# Nanobody recognition of a cupin domain

The target was a cupin type-2 domain-containing protein from Hyphomicrobiales.

Target sequence: MKYFHRFDQMEQFAFGPKVTSSFGAKVPGQRMILGLAKKAPGTGSKMHKHNAEQFNYMLQGTATAIVGDEEMIIKAGDVVYMPPDVPHSITAIGDEEVIFLTVKDTFEEFRVDLVGE

Starting nanobody, with residues numbered sequentially along the chain: QVQLQESGGGLVQPGGSLRLSCAASGSISSFYLMGWYRQDPGKGRELVALIIKSGSTEYAGSVKGRFTISRDNAKNTVYLEMSSLKPEDTAVYYCNARRLVDGTLVDGFWGQGTQVTVSS

Predicted starting complex, target first:
Amino acid sequence: MKYFHRFDQMEQFAFGPKVTSSFGAKVPGQRMILGLAKKAPGTGSKMHKHNAEQFNYMLQGTATAIVGDEEMIIKAGDVVYMPPDVPHSITAIGDEEVIFLTVKDTFEEFRVDLVGE
Amino acid sequence: QVQLQESGGGLVQPGGSLRLSCAASGSISSFYLMGWYRQDPGKGRELVALIIKSGSTEYAGSVKGRFTISRDNAKNTVYLEMSSLKPEDTAVYYCNARRLVDGTLVDGFWGQGTQVTVSS
Repeated sequence: MKYFHRFDQMEQFAFGPKVTSSFGAKVPGQRMILGLAKKAPGTGSKMHKHNAEQFNYMLQGTATAIVGDEEMIIKAGDVVYMPPDVPHSITAIGDEEVIFLTVKDTFEEFRVDLVGE
Repeated sequence: QVQLQESGGGLVQPGGSLRLSCAASGSISSFYLMGWYRQDPGKGRELVALIIKSGSTEYAGSVKGRFTISRDNAKNTVYLEMSSLKPEDTAVYYCNARRLVDGTLVDGFWGQGTQVTVSS
């Protein structure tokens, strides 16, 4: 069991390249996963949903977030809450790389679905 | 293809106001993201204001509280209301429009620019 971590010393990887442009590092806990994620300008995720509850705390850059039927521009300091199975999509829309902390629960076996068949 | 044309620039005294318009040759309802950028000679373009399809907006810190972006889909026009103008706001102002496809921004269209000069 490793208790101490540094994101800037961890290997970077794509979080789900078939769904999202997010890449970065993750620290898996027993009940939740904490990640530091990045999106290149103009990139984002397809509209999707998953059974994990998720929070994103925005650290840098400007993005648009679609969650359910609501849509907002978000920036550093904003929090995006995505309840289980609510459709969402986040796209970097400014000139800077978007950086955010992301937390997902591990309450159930993870499943993800693209929205629209 | 869609063409964007800016207008409304000119010479104004410090503290003055201007309204820039960006007229599109086609419908702007298909554009997800529209914005205003500005450029000083010899420098890169600087973001000024953004608006997305829902009406949500964001501003550069240097213009927040003084500038307002809006879009009128019926008139195919995006506006930038500028107030409390400063010499630092002197630049060529450009309109930009982009579509969102599968979470990715595509099709960046730019106007030719309109000069704003704030004389000190």

All structures and binding effects described here were predicted by computation, not measured.

## 1. G103Y and T104Q

The candidate carrying G103Y and T104Q in CDR3 underperformed the starting design in silico. The binder's G103 had made backbone hydrogen bonds to target G44 and T91. Tyrosine lay against target S45, K46 and M47 but lost the G44 bond, while Q104 settled against target T43. Binder L100 also left target T91. The added side-chain contact apparently did not repay these losses, and the starting design remained the baseline.

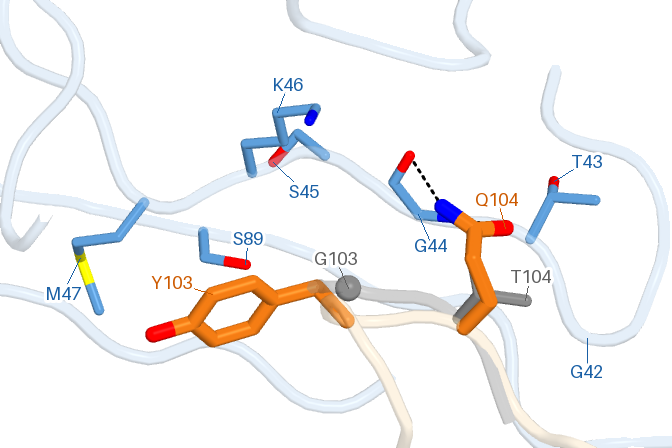
G103Y and T104Q beside target G42 to M47, with old side chains in gray, new ones in orange and target residues in blue. The close-ups each come from a single predicted structure, whose polar contacts are dashed; some don't hold up in repeat predictions, and the text doesn't count them.

## 2. I52T and T104S

Swapping I52T in CDR2 and T104S in CDR3 left predicted affinity about the same. Binder I52 had rested on target E71, M72 and I73; threonine gave up M72 but hydrogen-bonded to E71. Binder S56 also bonded to E71, releasing the backbone of target I73, and position 104 stayed peripheral. Gains and losses seemed to cancel, and neither swap was kept.

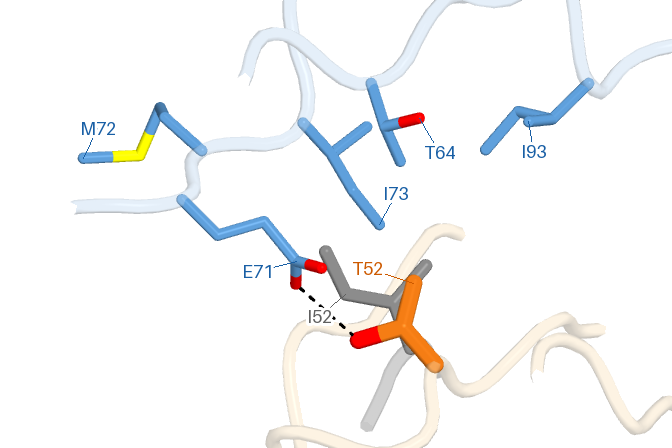
I52T near target T64, E71, M72 and I73.

## 3. Y32F and L105S

With Y32F in CDR1 and L105S in CDR3, predicted affinity decreased sharply. No reliable complex emerged, so only the original contacts offered clues. Binder Y32 had hydrogen-bonded to target T64 and E71, which phenylalanine's side chain cannot do. Binder L105 had covered target G42 and I93 with a nonpolar surface that serine lacks. Either loss could have been responsible, and the baseline stood.

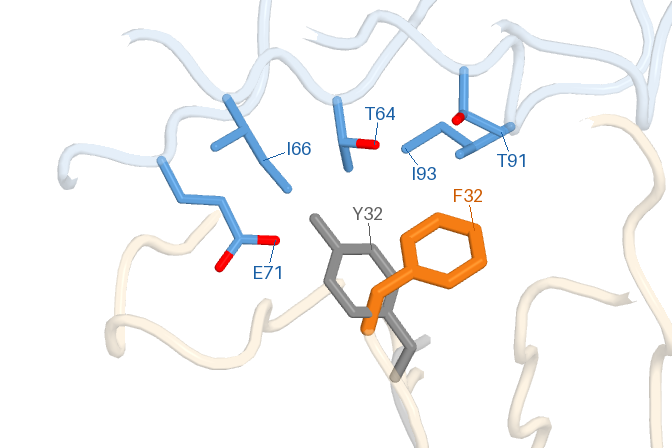
Y32F with target T64, I66 and E71.

## 4. Y32W and S56Q

The combination of Y32W and the CDR2 swap S56Q was predicted to be very harmful. Its placement on the target was uncertain. Tryptophan is bulkier than tyrosine and holds its hydrogen-bond donor elsewhere, so it may have fitted poorly at target T64 and E71. Glutamine also replaced a serine that had bonded to the backbone of target I73. Both swaps were dropped.

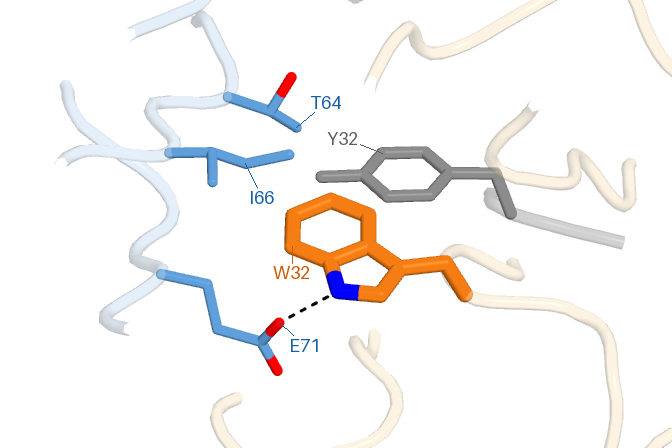
Y32W alongside target T64, I66 and E71.

## 5. S54Y and G103Y

A candidate with S54Y in CDR2 and G103Y underperformed by a wide margin in silico. It could not be docked with confidence. Large rings had replaced small binder residues that hydrogen-bonded to the target's backbone, S54 at E71 and G103 at G44. Crowding at such close approaches was a plausible cause, and the baseline was unchanged.

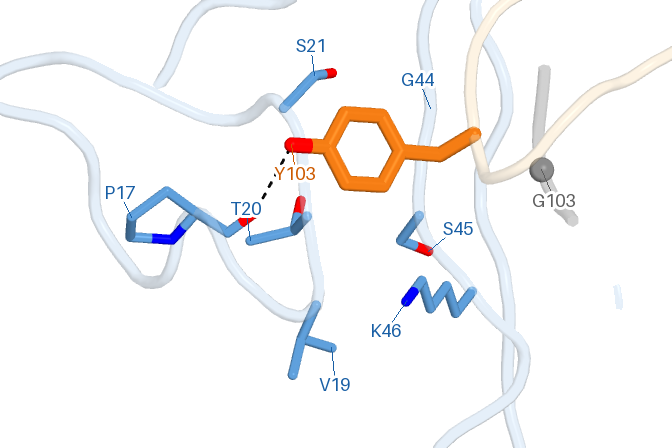
G103Y near target T20, G44, S45 and K46.

## 6. E58N and L100M

Together, E58N in CDR2 and L100M in CDR3 were predicted to be harmless, though no real help. Neutral asparagine lost the salt bridge from binder E58 to target K75, but stayed on target I73 and reached T62. Methionine took over leucine's contact with target T91. The salt bridge therefore appeared dispensable in this setting. Neither swap was carried forward.

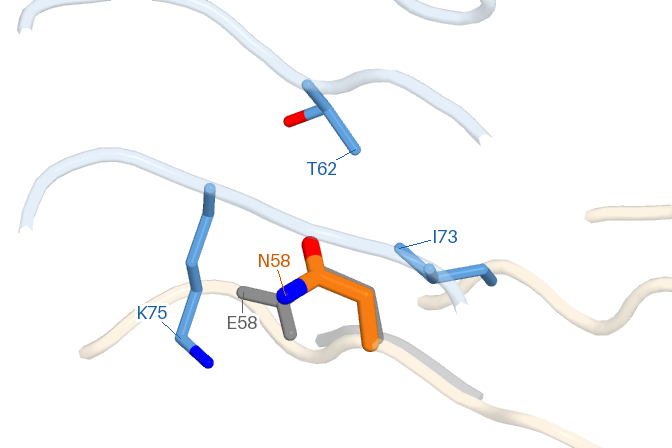
E58N among target T62, I73 and K75.

## 7. Y32I and L105F

Predicted affinity decreased steeply with Y32I and L105F. The binding mode was left unresolved. Isoleucine could not reproduce the tyrosine's hydrogen bonds to target T64 and E71, and phenylalanine brought a rigid ring to the spot leucine had filled at target G42 and I93. Their effects could not be separated, and the candidate was set aside.

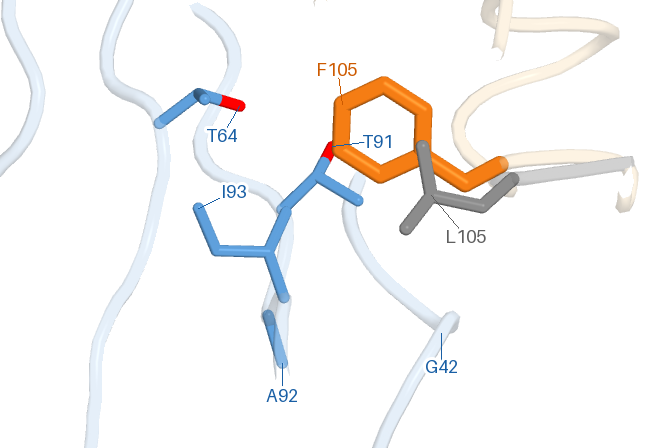
L105F with target G42, T91, A92 and I93.

## 8. L33F and L105I

The CDR1 swap L33F, paired with L105I, was predicted to be strongly harmful. Yet binder F33 still met target I93, and I105 preserved the backbone bond to target G42 and the contact with I93 while adding T91. These contacts did not explain the decline, although the shape of the side chains around I93 may have mattered. Both leucines were retained.

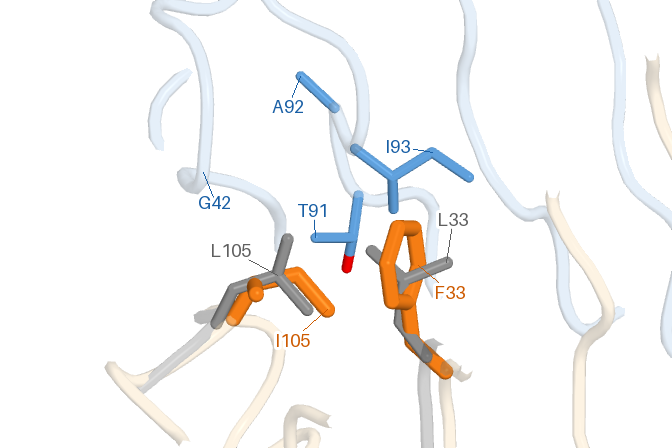
L105I and L33F around target G42, T91 and I93.

## 9. L50K and G103N

Introducing L50K in CDR2 along with G103N made the candidate underperform badly in silico. No dependable model of the complex resulted. Binder L50 had lain against target I93, a nonpolar partner ill suited to a charged lysine, and asparagine may have disturbed the backbone bonds that G103 made to target G44 and T91. The baseline stayed in place.

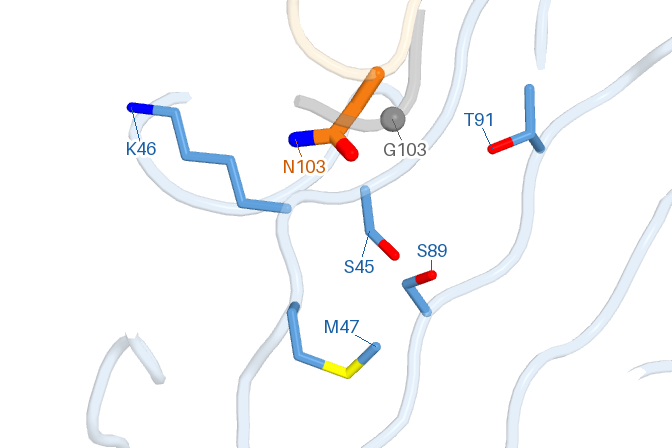
G103N near target S45, K46, M47 and T91.

## 10. S56L and D102G

With S56L and the CDR3 swap D102G, predicted affinity increased. Binder S56 had touched target M72 and bonded to the backbone of I73; leucine instead lay against both of these hydrophobic residues. Glycine gave up the aspartate's contact with target K46 and only grazed that loop. Nearby, binder I52 reached target T64, and S54 gained a hydrogen bond to E71. Better nonpolar burial or a more flexible CDR3 could have contributed. This candidate became the baseline.

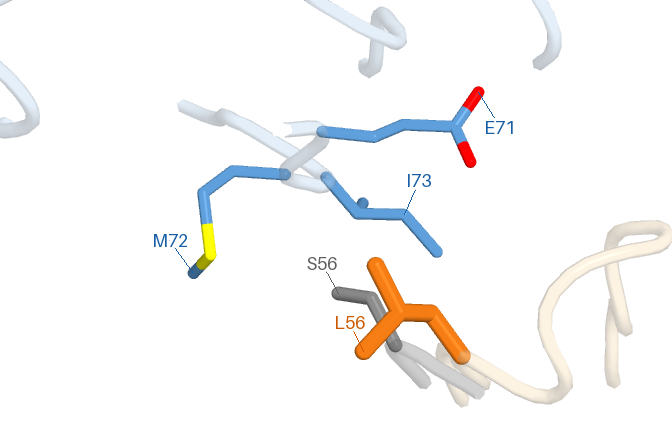
S56L against target E71, M72 and I73.

## 11. I52F and G102L

The swaps I52F and G102L were predicted to be severely harmful relative to the new baseline. The candidate found no convincing orientation. Binder I52 had sat among target T64, E71 and I73, where a phenyl ring may have been too large, and leucine may have restricted CDR3 near target S45 and K46. Neither was adopted.

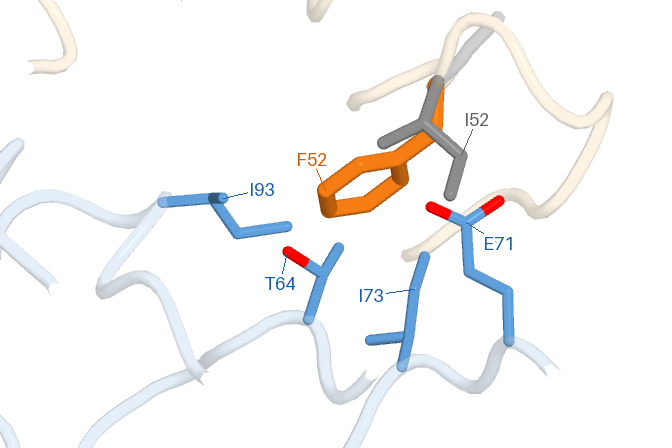
I52F near target T64, E71 and I73, with the variant superimposed on the earlier design's pose.

## 12. S54Y and L56N

The candidate combining S54Y and L56N underperformed in silico. Tyrosine leaned on target E71 but lacked the serine's hydrogen bond to it. Binder N56 bonded to the backbone of E71 and kept I73, but lost the leucine's contact with M72. The new bond apparently fell short of compensating, so S54 and L56 remained.

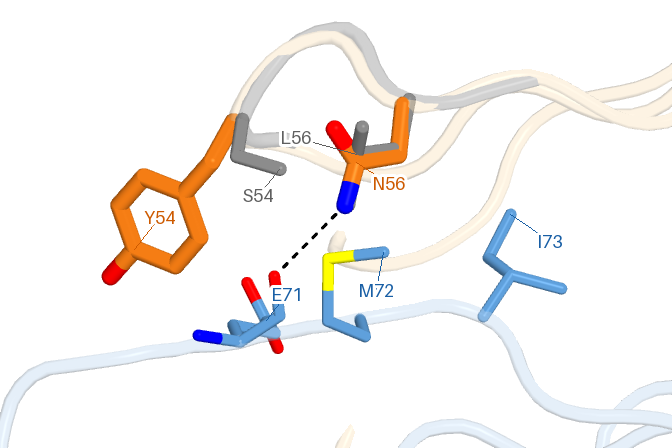
L56N and S54Y beside target E71, M72 and I73.

## 13. Y32Q and L105Q

Placing glutamine at both sites, Y32Q and L105Q, greatly decreased predicted affinity. The modelled arrangement was too uncertain to interpret. Glutamine can form hydrogen bonds, but it lacks the ring that binder Y32 laid on target T64 and E71. It is also more polar than the leucine that by now covered target G42, T91 and I93. The baseline was kept.

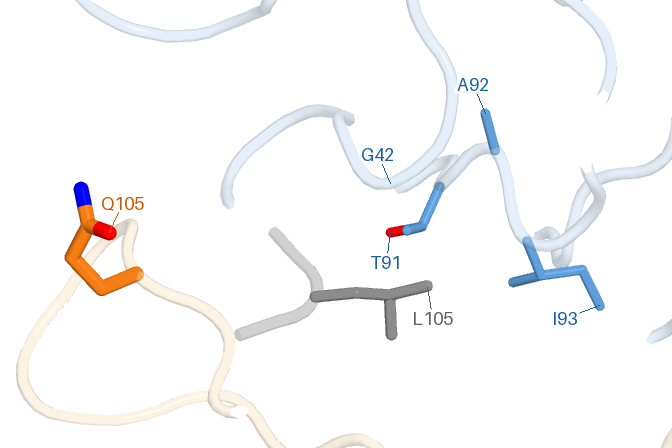
L105Q by target G42, T91 and I93, with the variant overlaid on the earlier design's pose.

## 14. E58D and T104N

A candidate bearing E58D and T104N outperformed the baseline in silico. The shorter aspartate preserved both the salt bridge to target K75 and the contact with I73. Binder T104 had only skimmed target G42 to G44, whereas asparagine hydrogen-bonded to the backbone of G44. That bond was the most visible explanation, although neither swap was tested alone. Both entered the baseline.

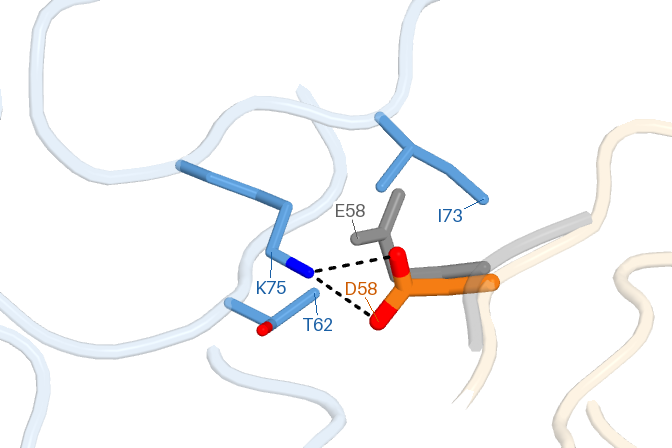
E58D with target T62, I73 and K75.

## 15. N104I and L105F

Predicted affinity decreased markedly when N104I was combined with L105F. Isoleucine could not supply the side-chain bond to target G44. Binder F105 held on to target G42 and I93 but lost T91, and the backbone bond from binder G103 to T91 disappeared too. CDR3 seemed to have loosened its hold, and the swaps were discarded.

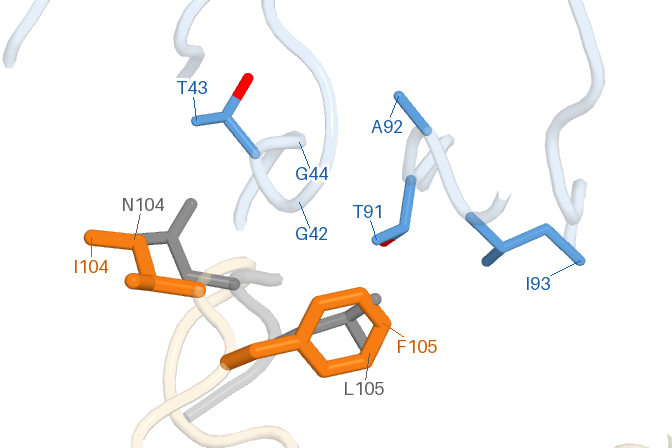
L105F and N104I near target G42, G44, T91 and I93.

## 16. L56N and G102T

The pair L56N and G102T was predicted to be harmful. Binder N56 touched target I73 but no longer M72, while T102, like the glycine before it, made only glancing contact with target S45 and K46. Binder L105 also slipped off target T91. Either lost contact might have contributed, and the baseline did not change.

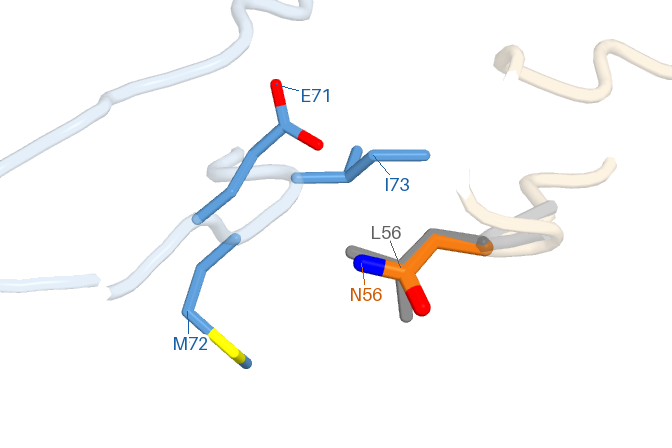
L56N next to target E71, M72 and I73.

## 17. T57I and L105I

With T57I in CDR2 and L105I, the candidate underperformed in silico. Binder position 57 scarcely reached target I73 with either side chain. I105 kept target G42 and T91 but lost I93, and binder D58 lay less closely against target K75. Isoleucine, which branches nearer the backbone, again seemed an imperfect substitute for L105. Both swaps were rejected.

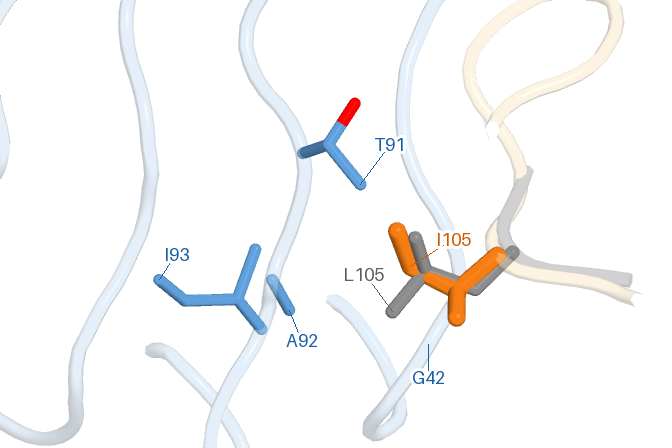
L105I among target G42, T91, A92 and I93.

## 18. L56V and G102T

Combining L56V with G102T produced a large decrease in predicted affinity. Valine still touched target M72 and I73, T102 stayed at the margin, and binder L105 again lost target T91. Candidate 16 had differed only in carrying N56 and had suffered less, which the contacts did not explain. Hydrophobicity alone was evidently insufficient at binder position 56, and the baseline was retained.

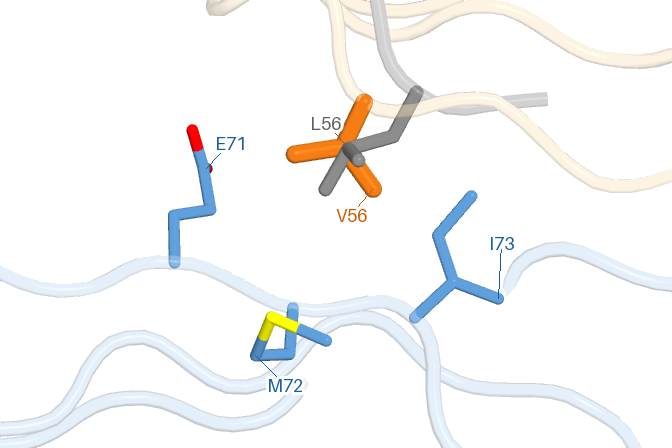
L56V beside target E71, M72 and I73.

## 19. Y32S and G103T

The candidate with Y32S and G103T underperformed heavily in silico. Binder S32 made no persistent contact with the target, leaving the tyrosine's interactions with T64 and E71 unreplaced. T103 kept the backbone bond to target G44 and touched T20 and S45, but lost the bond to T91. Binder L100 left T91 as well, and N104 lost its bond to G44. With both CDR1 and CDR3 apparently less well anchored, the swaps were not kept.

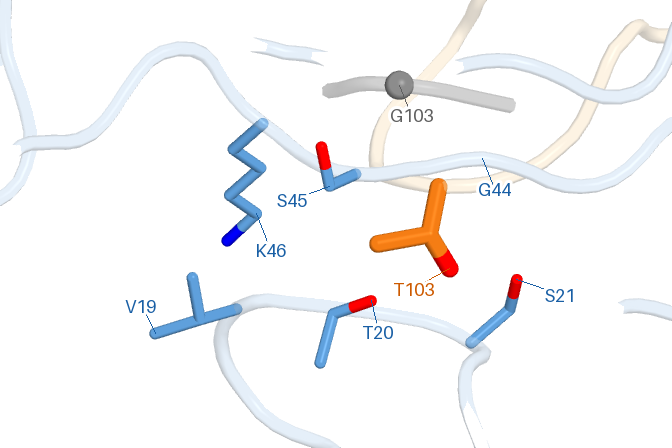
G103T near target T20, G44 and S45, with the earlier binder superimposed on the new pose.

## The final design and the target's preferences

The best design overall was candidate 14, carrying S56L, E58D, D102G and T104N. It far outperformed the starting nanobody in silico, and its interface was predicted with confidence.

Final sequence: QVQLQESGGGLVQPGGSLRLSCAASGSISSFYLMGWYRQDPGKGRELVALIIKSGLTDYAGSVKGRFTISRDNAKNTVYLEMSSLKPEDTAVYYCNARRLVGGNLVDGFWGQGTQVTVSS

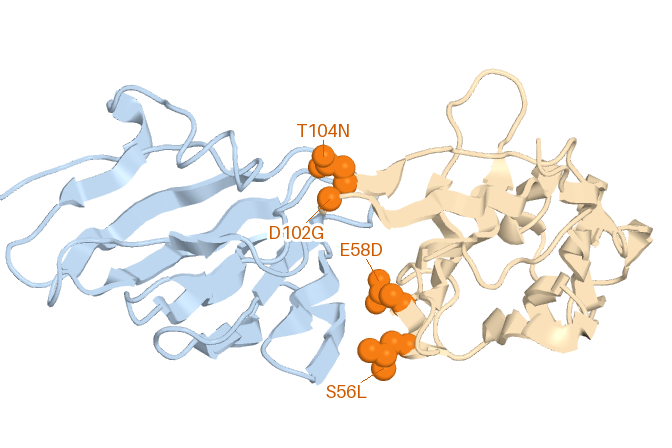
The whole final complex, with the target in pale blue, the binder in pale orange and side chains that differ from the start as orange spheres.

Because every candidate carried paired swaps, preferences at individual positions remain inferences. On the target's strands, the predictions favored tyrosine at binder position 32, offering both a ring and a hydroxyl to target T64 and E71. They also favored a small hydrogen-bonding residue at binder 54 and a modest side chain at 52, where threonine appeared tolerable in place of isoleucine. Leucine at binder 56 suited target M72 and I73. Aspartate at binder 58 paired with target K75, although that charge did not appear essential.

Around target T91 and I93, the predictions favored the binder's leucines at 33, 50, 100 and 105, with methionine apparently acceptable at 100. The target's glycine-containing loop was engaged largely through its backbone: G42 bonded to binder L105, and G44 to binder G103 and N104. Glycine at 102 and 103, followed by a short amide at 104, suited this approach. At the framework, the backbone of binder L47 also bonded to target D95.

The predictions argued against replacing binder Y32, G103 or L105, since every candidate that did so underperformed, even with chemically similar residues. They also disfavored candidates with aromatic rings at 33, 52 or 54, lysine at 50, or valine or asparagine in place of L56. Overall, they favored aliphatic side chains of the proper shape on the target's nonpolar patches, with hydrogen bonds to its exposed backbone and to T64 and E71.